The target was the NADH dehydrogenase (ubiquinone) 24 kDa subunit from Desulfarculus.

Target sequence: MSLAEKSAYTEMPADVTPEMLTKIDQICADYRGKPGALIPVLQACQGVVGYLPEAVQQRIADGLGMAGHEVFGVATFYSFFTMKPRGRNVVRVCLGTACYVRGGKETMDRLTQHLTLNADGTTEDRRFTVEGVRCLGACGVAPVVVINEDTHRKIMADSVINLVERYQ

Starting minibinder: SRKEELLEKYKSMSPEERKEFIKRYLEQAKGFESFIDMIQFLVELYFYLTGEDVGVDIDEFGNNPEKLVNFFKKKFEEFLKNN

Structure prediction before any mutation:
Amino acid sequence: MSLAEKSAYTEMPADVTPEMLTKIDQICADYRGKPGALIPVLQACQGVVGYLPEAVQQRIADGLGMAGHEVFGVATFYSFFTMKPRGRNVVRVCLGTACYVRGGKETMDRLTQHLTLNADGTTEDRRFTVEGVRCLGACGVAPVVVINEDTHRKIMADSVINLVERYQ
Amino acid sequence: SRKEELLEKYKSMSPEERKEFIKRYLEQAKGFESFIDMIQFLVELYFYLTGEDVGVDIDEFGNNPEKLVNFFKKKFEEFLKNN
């Protein structure tokens, strides 16, 4: 572990307020000792803070009595959990093998050409975060685009811009 | 990256440790309220540990979390036998 990584674990970002920390601690206390607590806690805490910086993940680990690396592993494997602030609308484009061959790449390319995304996949005004995912459970109706909780089926490159324009 | 560090730890595990690692993550997947999110998590986990994509049709599982977890449990068991 680098010195920079160790510093990130000990330093709480300024945008994580004392009120948020109190909520995080309460969420952990409510779930402590329950089987399967980690995913619900990560989801609830991401809802409080908007993202899961490493310092928050370590606080969750402490609050649940888990090793930090176990929490970091789950948060890292699932791309929905983010360690950087996200846009107001999260656009997930299915790029798994079936979706890819049915036009998912072209749909993703059109999005990234239209939207100016930073290295984290987020627009400057934080209106959108765009990410490619491997499966959204709808292979028969590819290409699939999920925006927030809304599933949109058969969204080709020529229609994806009109789709995202419906979101503020 | 953190994903690469986790994969290196996984690769250093014994076969029995790998089975237990996978078992713990499969049980954690049951914590998702959204079936689509559960699918995404399990597919991403399988791909990251095996390098193989698995397409899932939600209609085959009828929104049944146990059927989905068991499907991936069997997929992992088959992979580990052959690799």
């Amino acid at each position: 572990m680098s010195l920079a990584e160790k510093s990130a674990y000990t330093e709480m970002p300024a945008d994580v307020t004392p009120e948020m920390l109190t909520k995080i601690d309460q969420i952990c206390a409510d779930y402590r000792g329950k089987p399967g607590a980690l995913i619900p806690v990560l989801q609830a805490c991401q809802g409080v803070v908007g993202y899961l910086p490493e310092a928050v993940q370590q606080r969750i680990a402490d609050g649940l009595g888990m090793a930090g690396h176990e929490v970091f592993g789950v948060a890292t494997f699932y791309s929905f959990f983010t360690m950087k602030p996200r846009g107001r609308n999260v656009v997930r484009v299915c790029l798994g093998t079936a979706c890819y061959v049915r036009g998912g790449k072209e749909t993703m390319d059109r999005l990234t050409q239209h939207l100016t995304l930073n290295a984290d996949g987020t627009t400057e005004d934080r209106r959108f975060t765009v990410e490619g995912v491997r499966c959204l459970g709808a292979c028969g109706v590819a290409p699939v685009v999920v925006i927030n909780e809304d599933t949109h089926r058969k969204i080709m490159a020529d229609s994806v811009i009109n789709l995202v324009e419906r979101y503020q | 990256s953190r994903k690469e560090e986790l994969l290196e730890k996984y690769k250093s595990m014994s076969p029995e440790e790998r089975k237990e690692f996978i078992k713990r993550y499969l049980e954690q997947a049951k914590g998702f309220e959204s079936f689509i999110d559960m699918i995404q998590f399990l597919v991403e986990l399988y791909f990251y540990l095996t390098g193989e994509d698995v397409g899932v049709d939600i209609d085959e599982f009828g929104n049944n979390p146990e059927k989905l977890v068991n499907f991936f449990k069997k997929k992992f068991e088959e992979f580990l036998k052959n690799n």

Every structure and binding outcome here came from computation, not experiment.

## Step 1: Positions 2, 43, 48

The binder's first mutations were Arg2 to Tyr, Val43 to Phe and Tyr48 to Thr. Arg2 had formed a salt bridge with target Glu54, Val43 had touched target Arg134 and Cys135, and Tyr48 had met target Phe77. The binder bearing these mutations was predicted to underperform the starting design, which remained the incumbent. No reliable binding arrangement emerged to explain why.

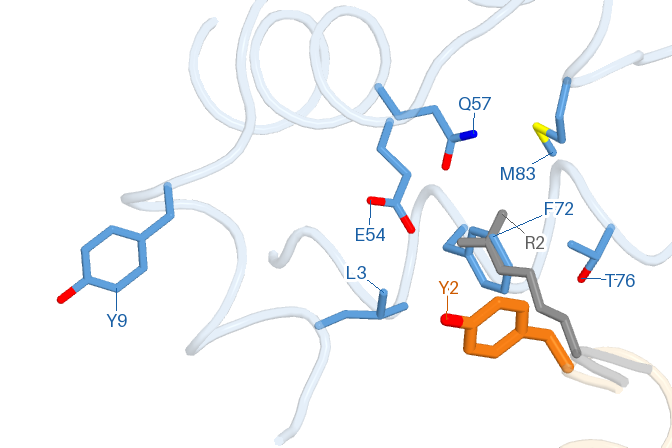
Arg2 to Tyr, with the old side chain gray, the new one orange, and target residues including Glu54, Phe72 and Met83 blue. In every panel, a dashed line is a polar contact in that particular model; a bond that most other predictions lack is treated as absent in the text.

## Step 2: Positions 28, 40, 41

Next came Gln28 to His, Gln40 to Asn and Phe41 to Tyr. Gln28 had only grazed the target, Gln40 had hydrogen-bonded to target Ser79 and Arg92, and Phe41 had touched target Tyr78. The variant was predicted to bind far better and became the incumbent.

His28 settled against target Leu38 and Val74 and hydrogen-bonded to target Glu70, which also gained a salt bridge from binder Arg24. Asn40 bonded to the backbone of target Cys135, while Tyr41 spread across target Ile39, Phe77 and Tyr78. Rings carrying polar groups plausibly suited this partly hydrophobic, partly charged surface, although no single mutation could be credited.

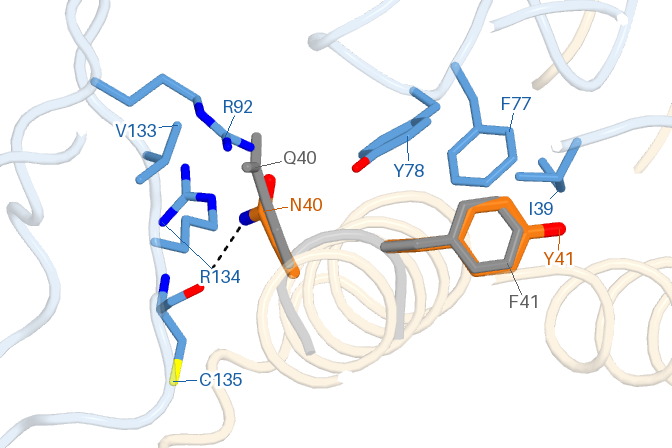
Gln40 to Asn and Phe41 to Tyr, with target Phe77, Tyr78 and Cys135.

## Step 3: Positions 24, 31, 47, 58

This step combined Arg24 to Lys, Gly31 to Ala, Phe47 to Tyr and Ile58 to Glu. The originals had adjoined target Glu70, Pro40, Arg134 and Gly137, respectively. Predicted affinity decreased sharply from the incumbent's. Ala31 made closer contact and Tyr47 still met target Arg134, but Lys24 lost the salt bridge and Glu58 kept only its backbone hydrogen bond. Those losses may have outweighed the added packing.

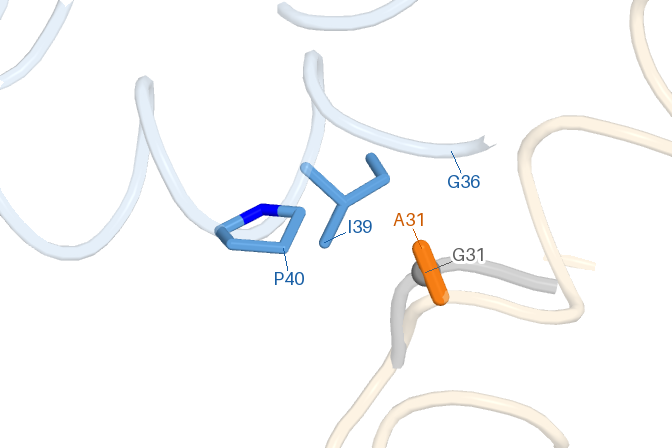
Gly31 to Ala, with target Gly36, Ile39 and Pro40.

## Step 4: Positions 2, 24, 28, 44

The mutations were Arg2 to Leu, Arg24 to His, His28 to Thr and Glu44 to Gln. Arg2 had hydrogen-bonded to target Gln57, Arg24 and His28 had engaged target Glu70, and Glu44 had bonded to target Ser79. Scored against the target, the variant showed a large predicted loss in affinity. It could not be placed reliably, perhaps because several polar anchors changed together.

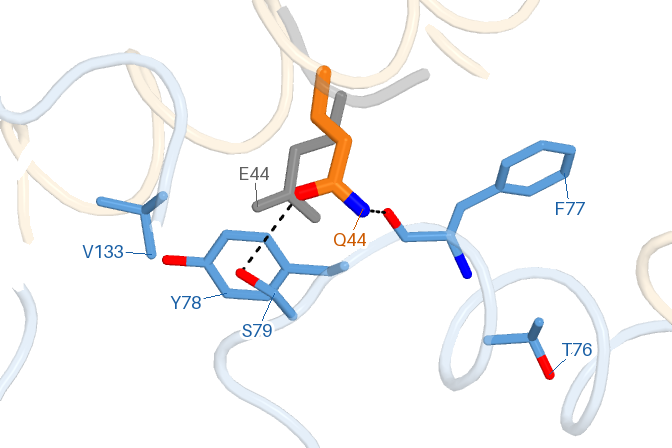
Glu44 to Gln, with target Tyr78 and Ser79.

## Step 5: Positions 31, 40, 41, 47

Gly31 to Gln accompanied Asn40 to Asp, Tyr41 to His and Phe47 to Leu. These positions had bordered target Pro40, Cys135, Tyr78 and Arg134, respectively. The resulting binder was predicted to fall far short of the incumbent. Its contacts were uncertain, but crowding at position 31 or reduced aromatic packing could have contributed.

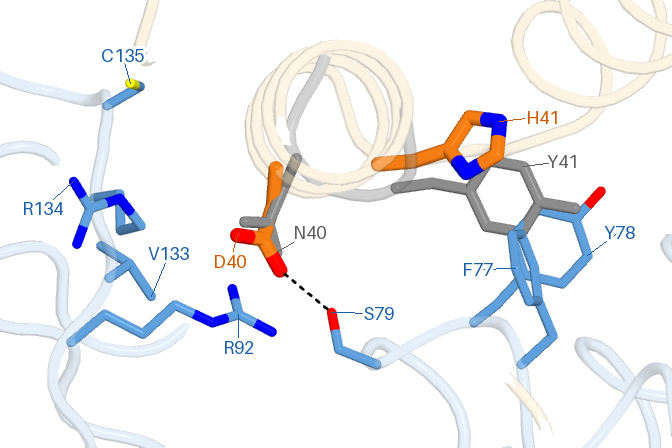
Tyr41 to His and Asn40 to Asp, with target Tyr78, Arg92 and Cys135.

## Step 6: Positions 3, 25, 39, 58

This step made Lys3 to Arg, Tyr25 to Val, Ile39 to Val and Ile58 to Leu. Lys3 had touched target Thr76, Tyr25 had covered target Gly73, Val74 and Phe77, and both isoleucines had met target Gly137. The variant was expected to bind far worse. No dependable complex emerged; the smaller valines may have left gaps.

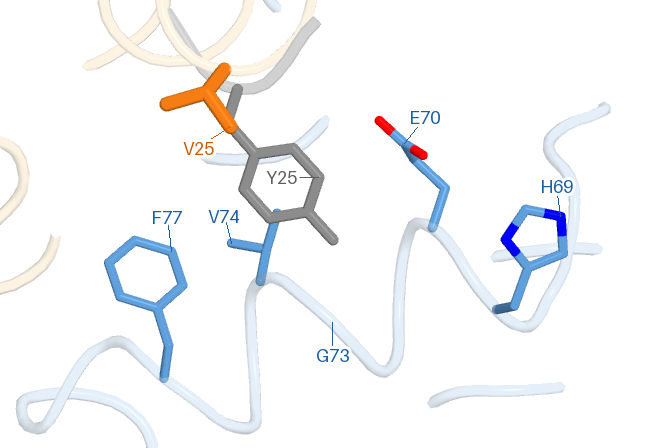
Tyr25 to Val, with target Gly73, Val74 and Phe77.

## Step 7: Positions 28, 40, 43, 45

The mutations were His28 to Ile, Asn40 to Phe, Val43 to Ile and Leu45 to Phe. His28 had bonded to target Glu70, Asn40 and Val43 had contacted target Cys135, and Leu45 had touched target Phe77. The variant's computed affinity decreased.

The binder docked differently. Ile28 met target Ile39, Tyr78 and Phe80, Phe40 lay against target Arg92 and nearby hydrophobic residues, Ile43 touched target Arg134, and Phe45 had no consistent partner. Losing directional side-chain hydrogen bonds may have permitted the rearrangement.

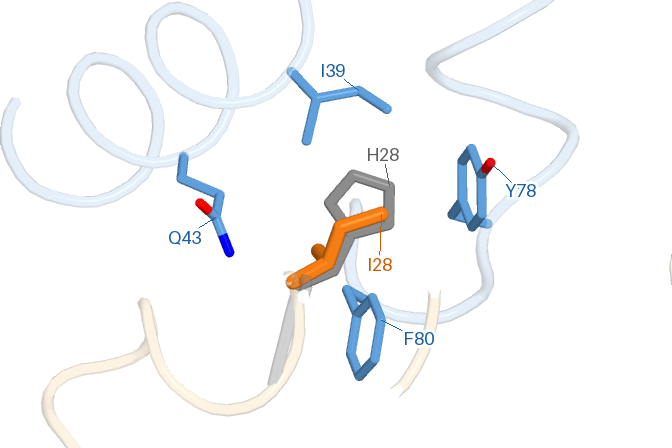
His28 to Ile, with target Ile39, Gln43, Tyr78 and Phe80.

## Step 8: Positions 2, 25, 31, 44

Arg2 to Ile joined Tyr25 to Asn, Gly31 to Ile and Glu44 to Leu. The originals had lain beside target Glu54, Val74, Pro40 and Ser79, respectively. Evaluated against the target, the variant showed a large predicted loss in affinity. Its placement was unresolved, although leucine could not have reproduced glutamate's side-chain hydrogen bonds.

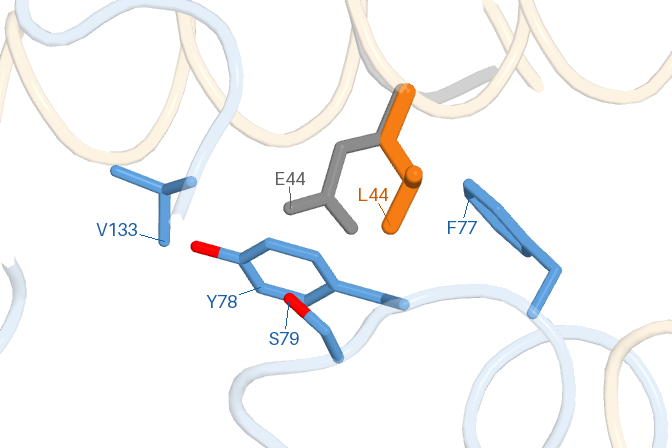
Glu44 to Leu, with target Phe77, Tyr78 and Ser79.

## Step 9: Positions 6, 44, 45, 47

Next came Leu6 to Lys, Glu44 to Ile, Leu45 to Ile and Phe47 to Gly. Their respective target partners had included Gly73, Ser79, Phe77 and Arg134. The binder bearing them greatly underperformed the incumbent in the prediction. No trustworthy arrangement emerged. Glycine and branched isoleucines may have weakened the binder's third helix, besides removing contacts.

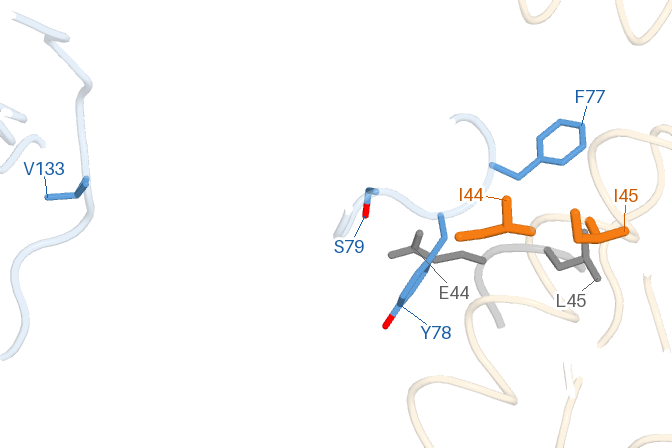
Glu44 to Ile and Leu45 to Ile, with target Phe77 and Ser79.

## Step 10: Positions 29, 40, 47, 48

The mutations were Ala29 to Gly, Asn40 to Asp, Phe47 to Tyr and Tyr48 to Phe. Ala29 had lacked a steady partner, Asn40 had bonded to the backbone of target Cys135, and the two rings had touched target Arg134 and Phe77, respectively. The variant was predicted to bind better and became the incumbent.

Asp40 formed a salt bridge with target Arg92, hydrogen-bonded to target Tyr78 and nestled against target Val133 and Leu136. Both rings kept their partners, and Gly29 gained none. Charge pairing was a plausible cause, but it was not isolated, and the same aspartate had not rescued the combination in step 5.

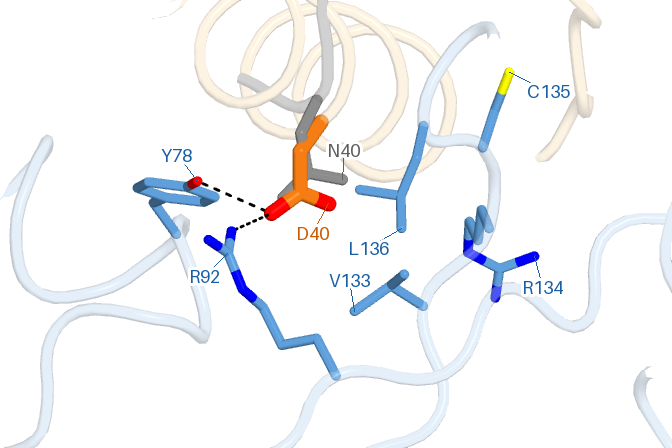
Asn40 to Asp, with target Tyr78, Arg92, Val133 and Leu136.

## Step 11: Positions 3, 28, 32

This step combined Lys3 to Thr, His28 to Phe and Phe32 to Leu. Lys3 had bonded to the backbone of target Phe77, His28 had bonded to target Glu70, and Phe32 had covered target Ile39, Gln43 and Tyr78. Predicted affinity decreased greatly. Phe28 packed more broadly, but the hydrogen bonds from positions 3 and 28 vanished, and Leu32 no longer reached target Gln43. Extra hydrophobic contact apparently could not compensate.

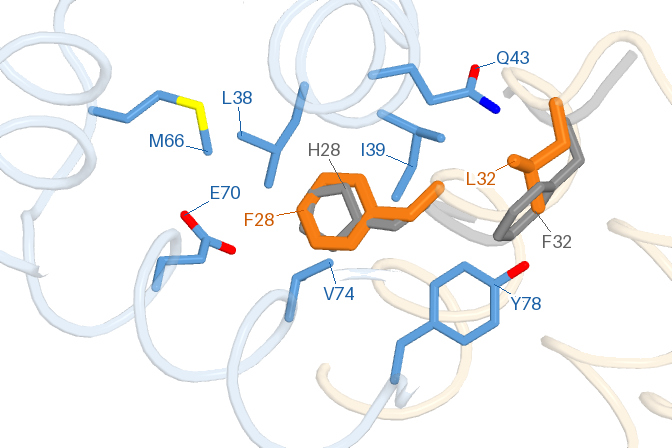
His28 to Phe and Phe32 to Leu, with target Ile39, Gln43 and Glu70.

## Step 12: Positions 24, 28, 31, 41

Arg24 to Glu accompanied His28 to Ala, Gly31 to Tyr and Tyr41 to Phe. Arg24 and His28 had held target Glu70, Gly31 had skimmed target Pro40, and Tyr41 had spanned target Ile39, Phe77 and Tyr78. Scoring predicted a large loss in affinity. The binder shifted, positions 24 and 28 left target Glu70, and Phe41 retained only target Tyr78. Repulsion between binder Glu24 and target Glu70 probably contributed.

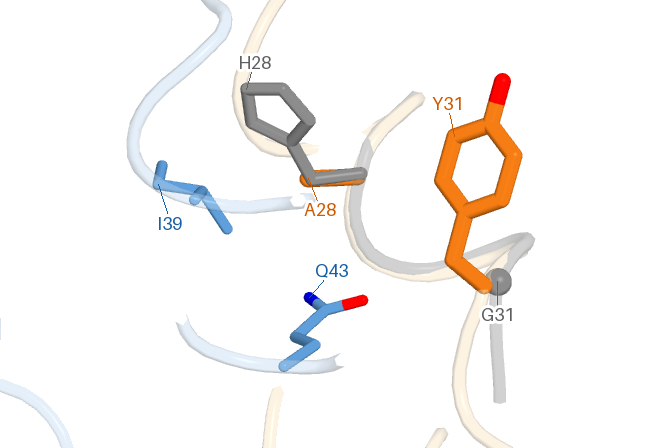
His28 to Ala and Gly31 to Tyr, with target Ile39 and Gln43.

## Step 13: Positions 3, 9, 44

The mutations were Lys3 to Ile, Lys9 to Ser and Glu44 to Arg. Lys3 had bonded to target Phe77, Lys9 had brushed target His69, and Glu44 had bonded to both backbone and side chain of target Ser79. This binder was predicted to underperform the incumbent severely. Ile3 offered only packing, Ser9 lost contact, and Arg44 bonded to the backbone of target Phe77 instead. Arginine, a hydrogen-bond donor, probably could not replace an acceptor beside target Ser79.

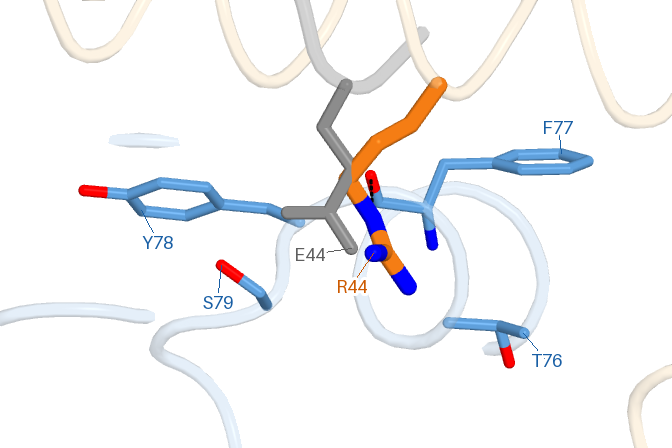
Glu44 to Arg, with target Phe77 and Ser79.

## Step 14: Positions 6, 24, 40, 56

Leu6 to Gln joined Arg24 to Lys, Asp40 to Gln and Val56 to Ala. Leu6 had touched target Gly73 and Thr76, Arg24 and Asp40 had paired with target Glu70 and Arg92, and Val56 had grazed target Ala138. The variant was expected to bind far worse. Its geometry was uncertain, but neutral Gln40 could not have preserved a salt bridge.

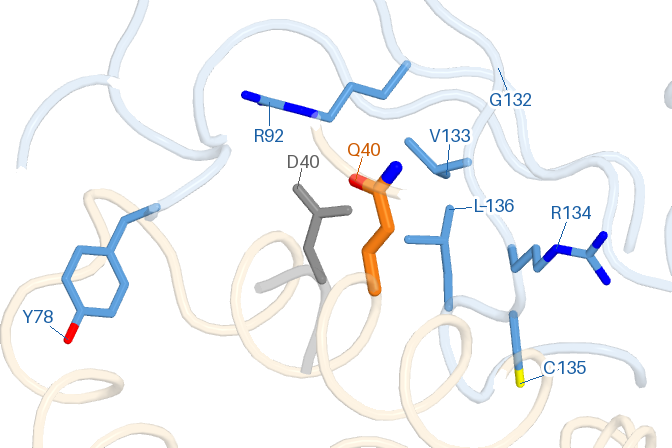
Asp40 to Gln, with target Tyr78 and Arg92.

## Step 15: Positions 36, 56, 57

This step made Ile36 to Trp, Val56 to Pro and Asp57 to Thr. Ile36 had rested on target Leu136 and Thr151, while both loop residues had lightly touched target Gly137. Modelled affinity decreased steeply. No convincing complex emerged; tryptophan's bulk or proline's backbone constraint may have interfered.

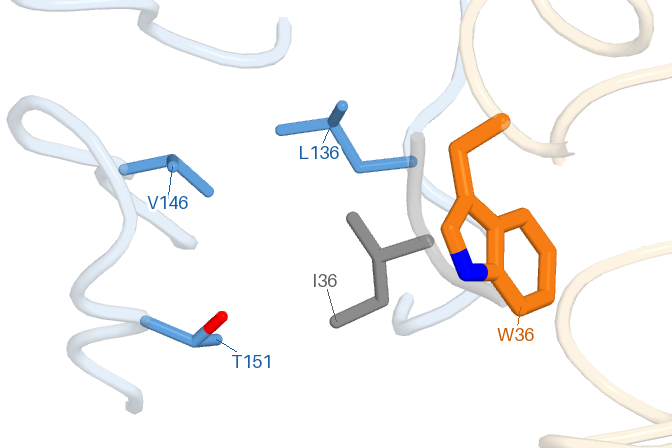
Ile36 to Trp, with target Leu136, Val146 and Thr151.

## Step 16: Positions 2, 36, 44

The mutations were Arg2 to Lys, Ile36 to Val and Glu44 to Asn. Arg2 had contacted target Glu54 and Met83, Ile36 target Leu136 and Thr151, and Glu44 target Phe77 through Ser79. Scored against the target, the variant showed a large predicted loss in affinity. Lys2 kept the salt bridge, but Val36 missed target Thr151, and Asn44 bonded to the side chain of target Ser79 without holding its backbone. The shorter residues apparently lacked reach.

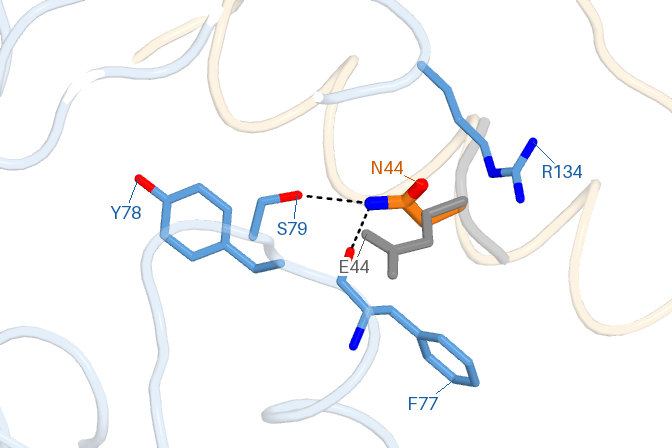
Glu44 to Asn, with target Phe77 and Ser79.

## Step 17: Positions 2, 25, 28

Arg2 to Ile accompanied Tyr25 to Ala and His28 to Gln. Arg2 had paired with target Glu54, and both rings had lain against the target helix carrying Val74. This binder was predicted to trail the incumbent by a wide margin. Ile2 lost the salt bridge, and Ala25 made no lasting contact. Gln28 still bonded to target Glu70 but left target Val74, suggesting that ring packing also mattered.

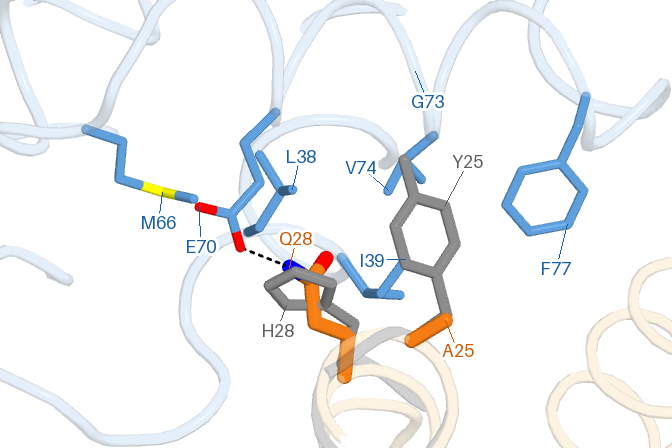
His28 to Gln and Tyr25 to Ala, with target Leu38, Glu70 and Val74.

## Step 18: Positions 32, 39, 48

This step combined Phe32 to Lys, Ile39 to Leu and Phe48 to Met. Phe32 had touched target Ile39, Gln43 and Tyr78, binder Ile39 had lined target Cys135 through Gly137, and Phe48 had met target Phe77. The variant was predicted to bind far worse. It had no reliable placement, possibly because flexible chains, one charged, replaced rings facing largely hydrophobic surface.

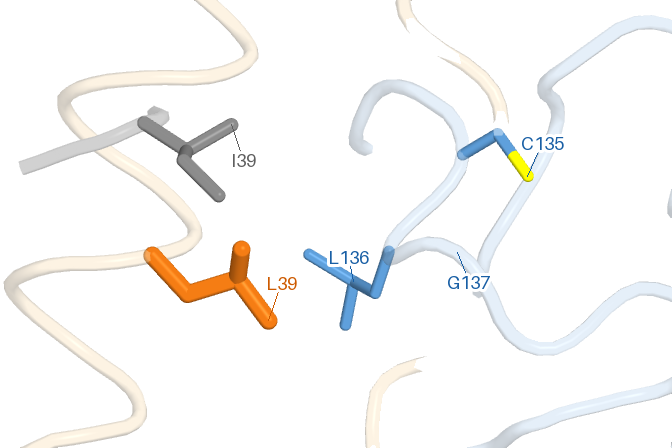
Binder Ile39 to Leu, with target Cys135, Leu136 and Gly137.

## What the target favored

The best design came from step 10 and was predicted to bind far better than the start. It carried Gln28 to His, Ala29 to Gly, Gln40 to Asp, Phe41 to Tyr, Phe47 to Tyr and Tyr48 to Phe.

Final sequence: SRKEELLEKYKSMSPEERKEFIKRYLEHGKGFESFIDMIDYLVELYYFLTGEDVGVDIDEFGNNPEKLVNFFKKKFEEFLKNN

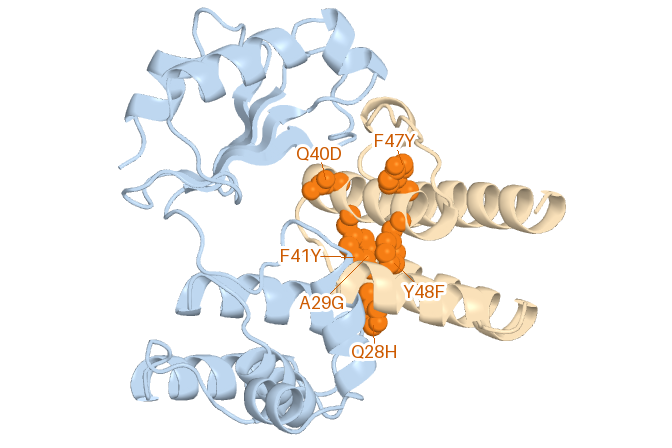
The final complex, with the target pale blue, the binder pale orange and side chains differing from the start as orange spheres.

The predictions favored aromatic and aliphatic cover for target Phe77 and Tyr78, supplied by binder Tyr25, Phe32, Tyr41, Leu45 and Phe48. Binder isoleucines at 36, 39 and 58 fitted the target loop from Cys135 to Gly137.

Around this packing, they favored matched polar groups: binder Arg2 and Arg24 opposite target Glu54 and Glu70, binder Asp37 and Asp40 opposite target Arg92, and binder Asp53 opposite target Arg134. Position 28 did best with histidine, which both packed and hydrogen-bonded, and position 44 with glutamate, an acceptor long enough to grip target Ser79.

They disfavored combinations that replaced binder Glu44, Arg24 or His28, shrank Tyr25, or enlarged Gly31. Because mutations always came in groups, each of these single-position preferences remained an inference.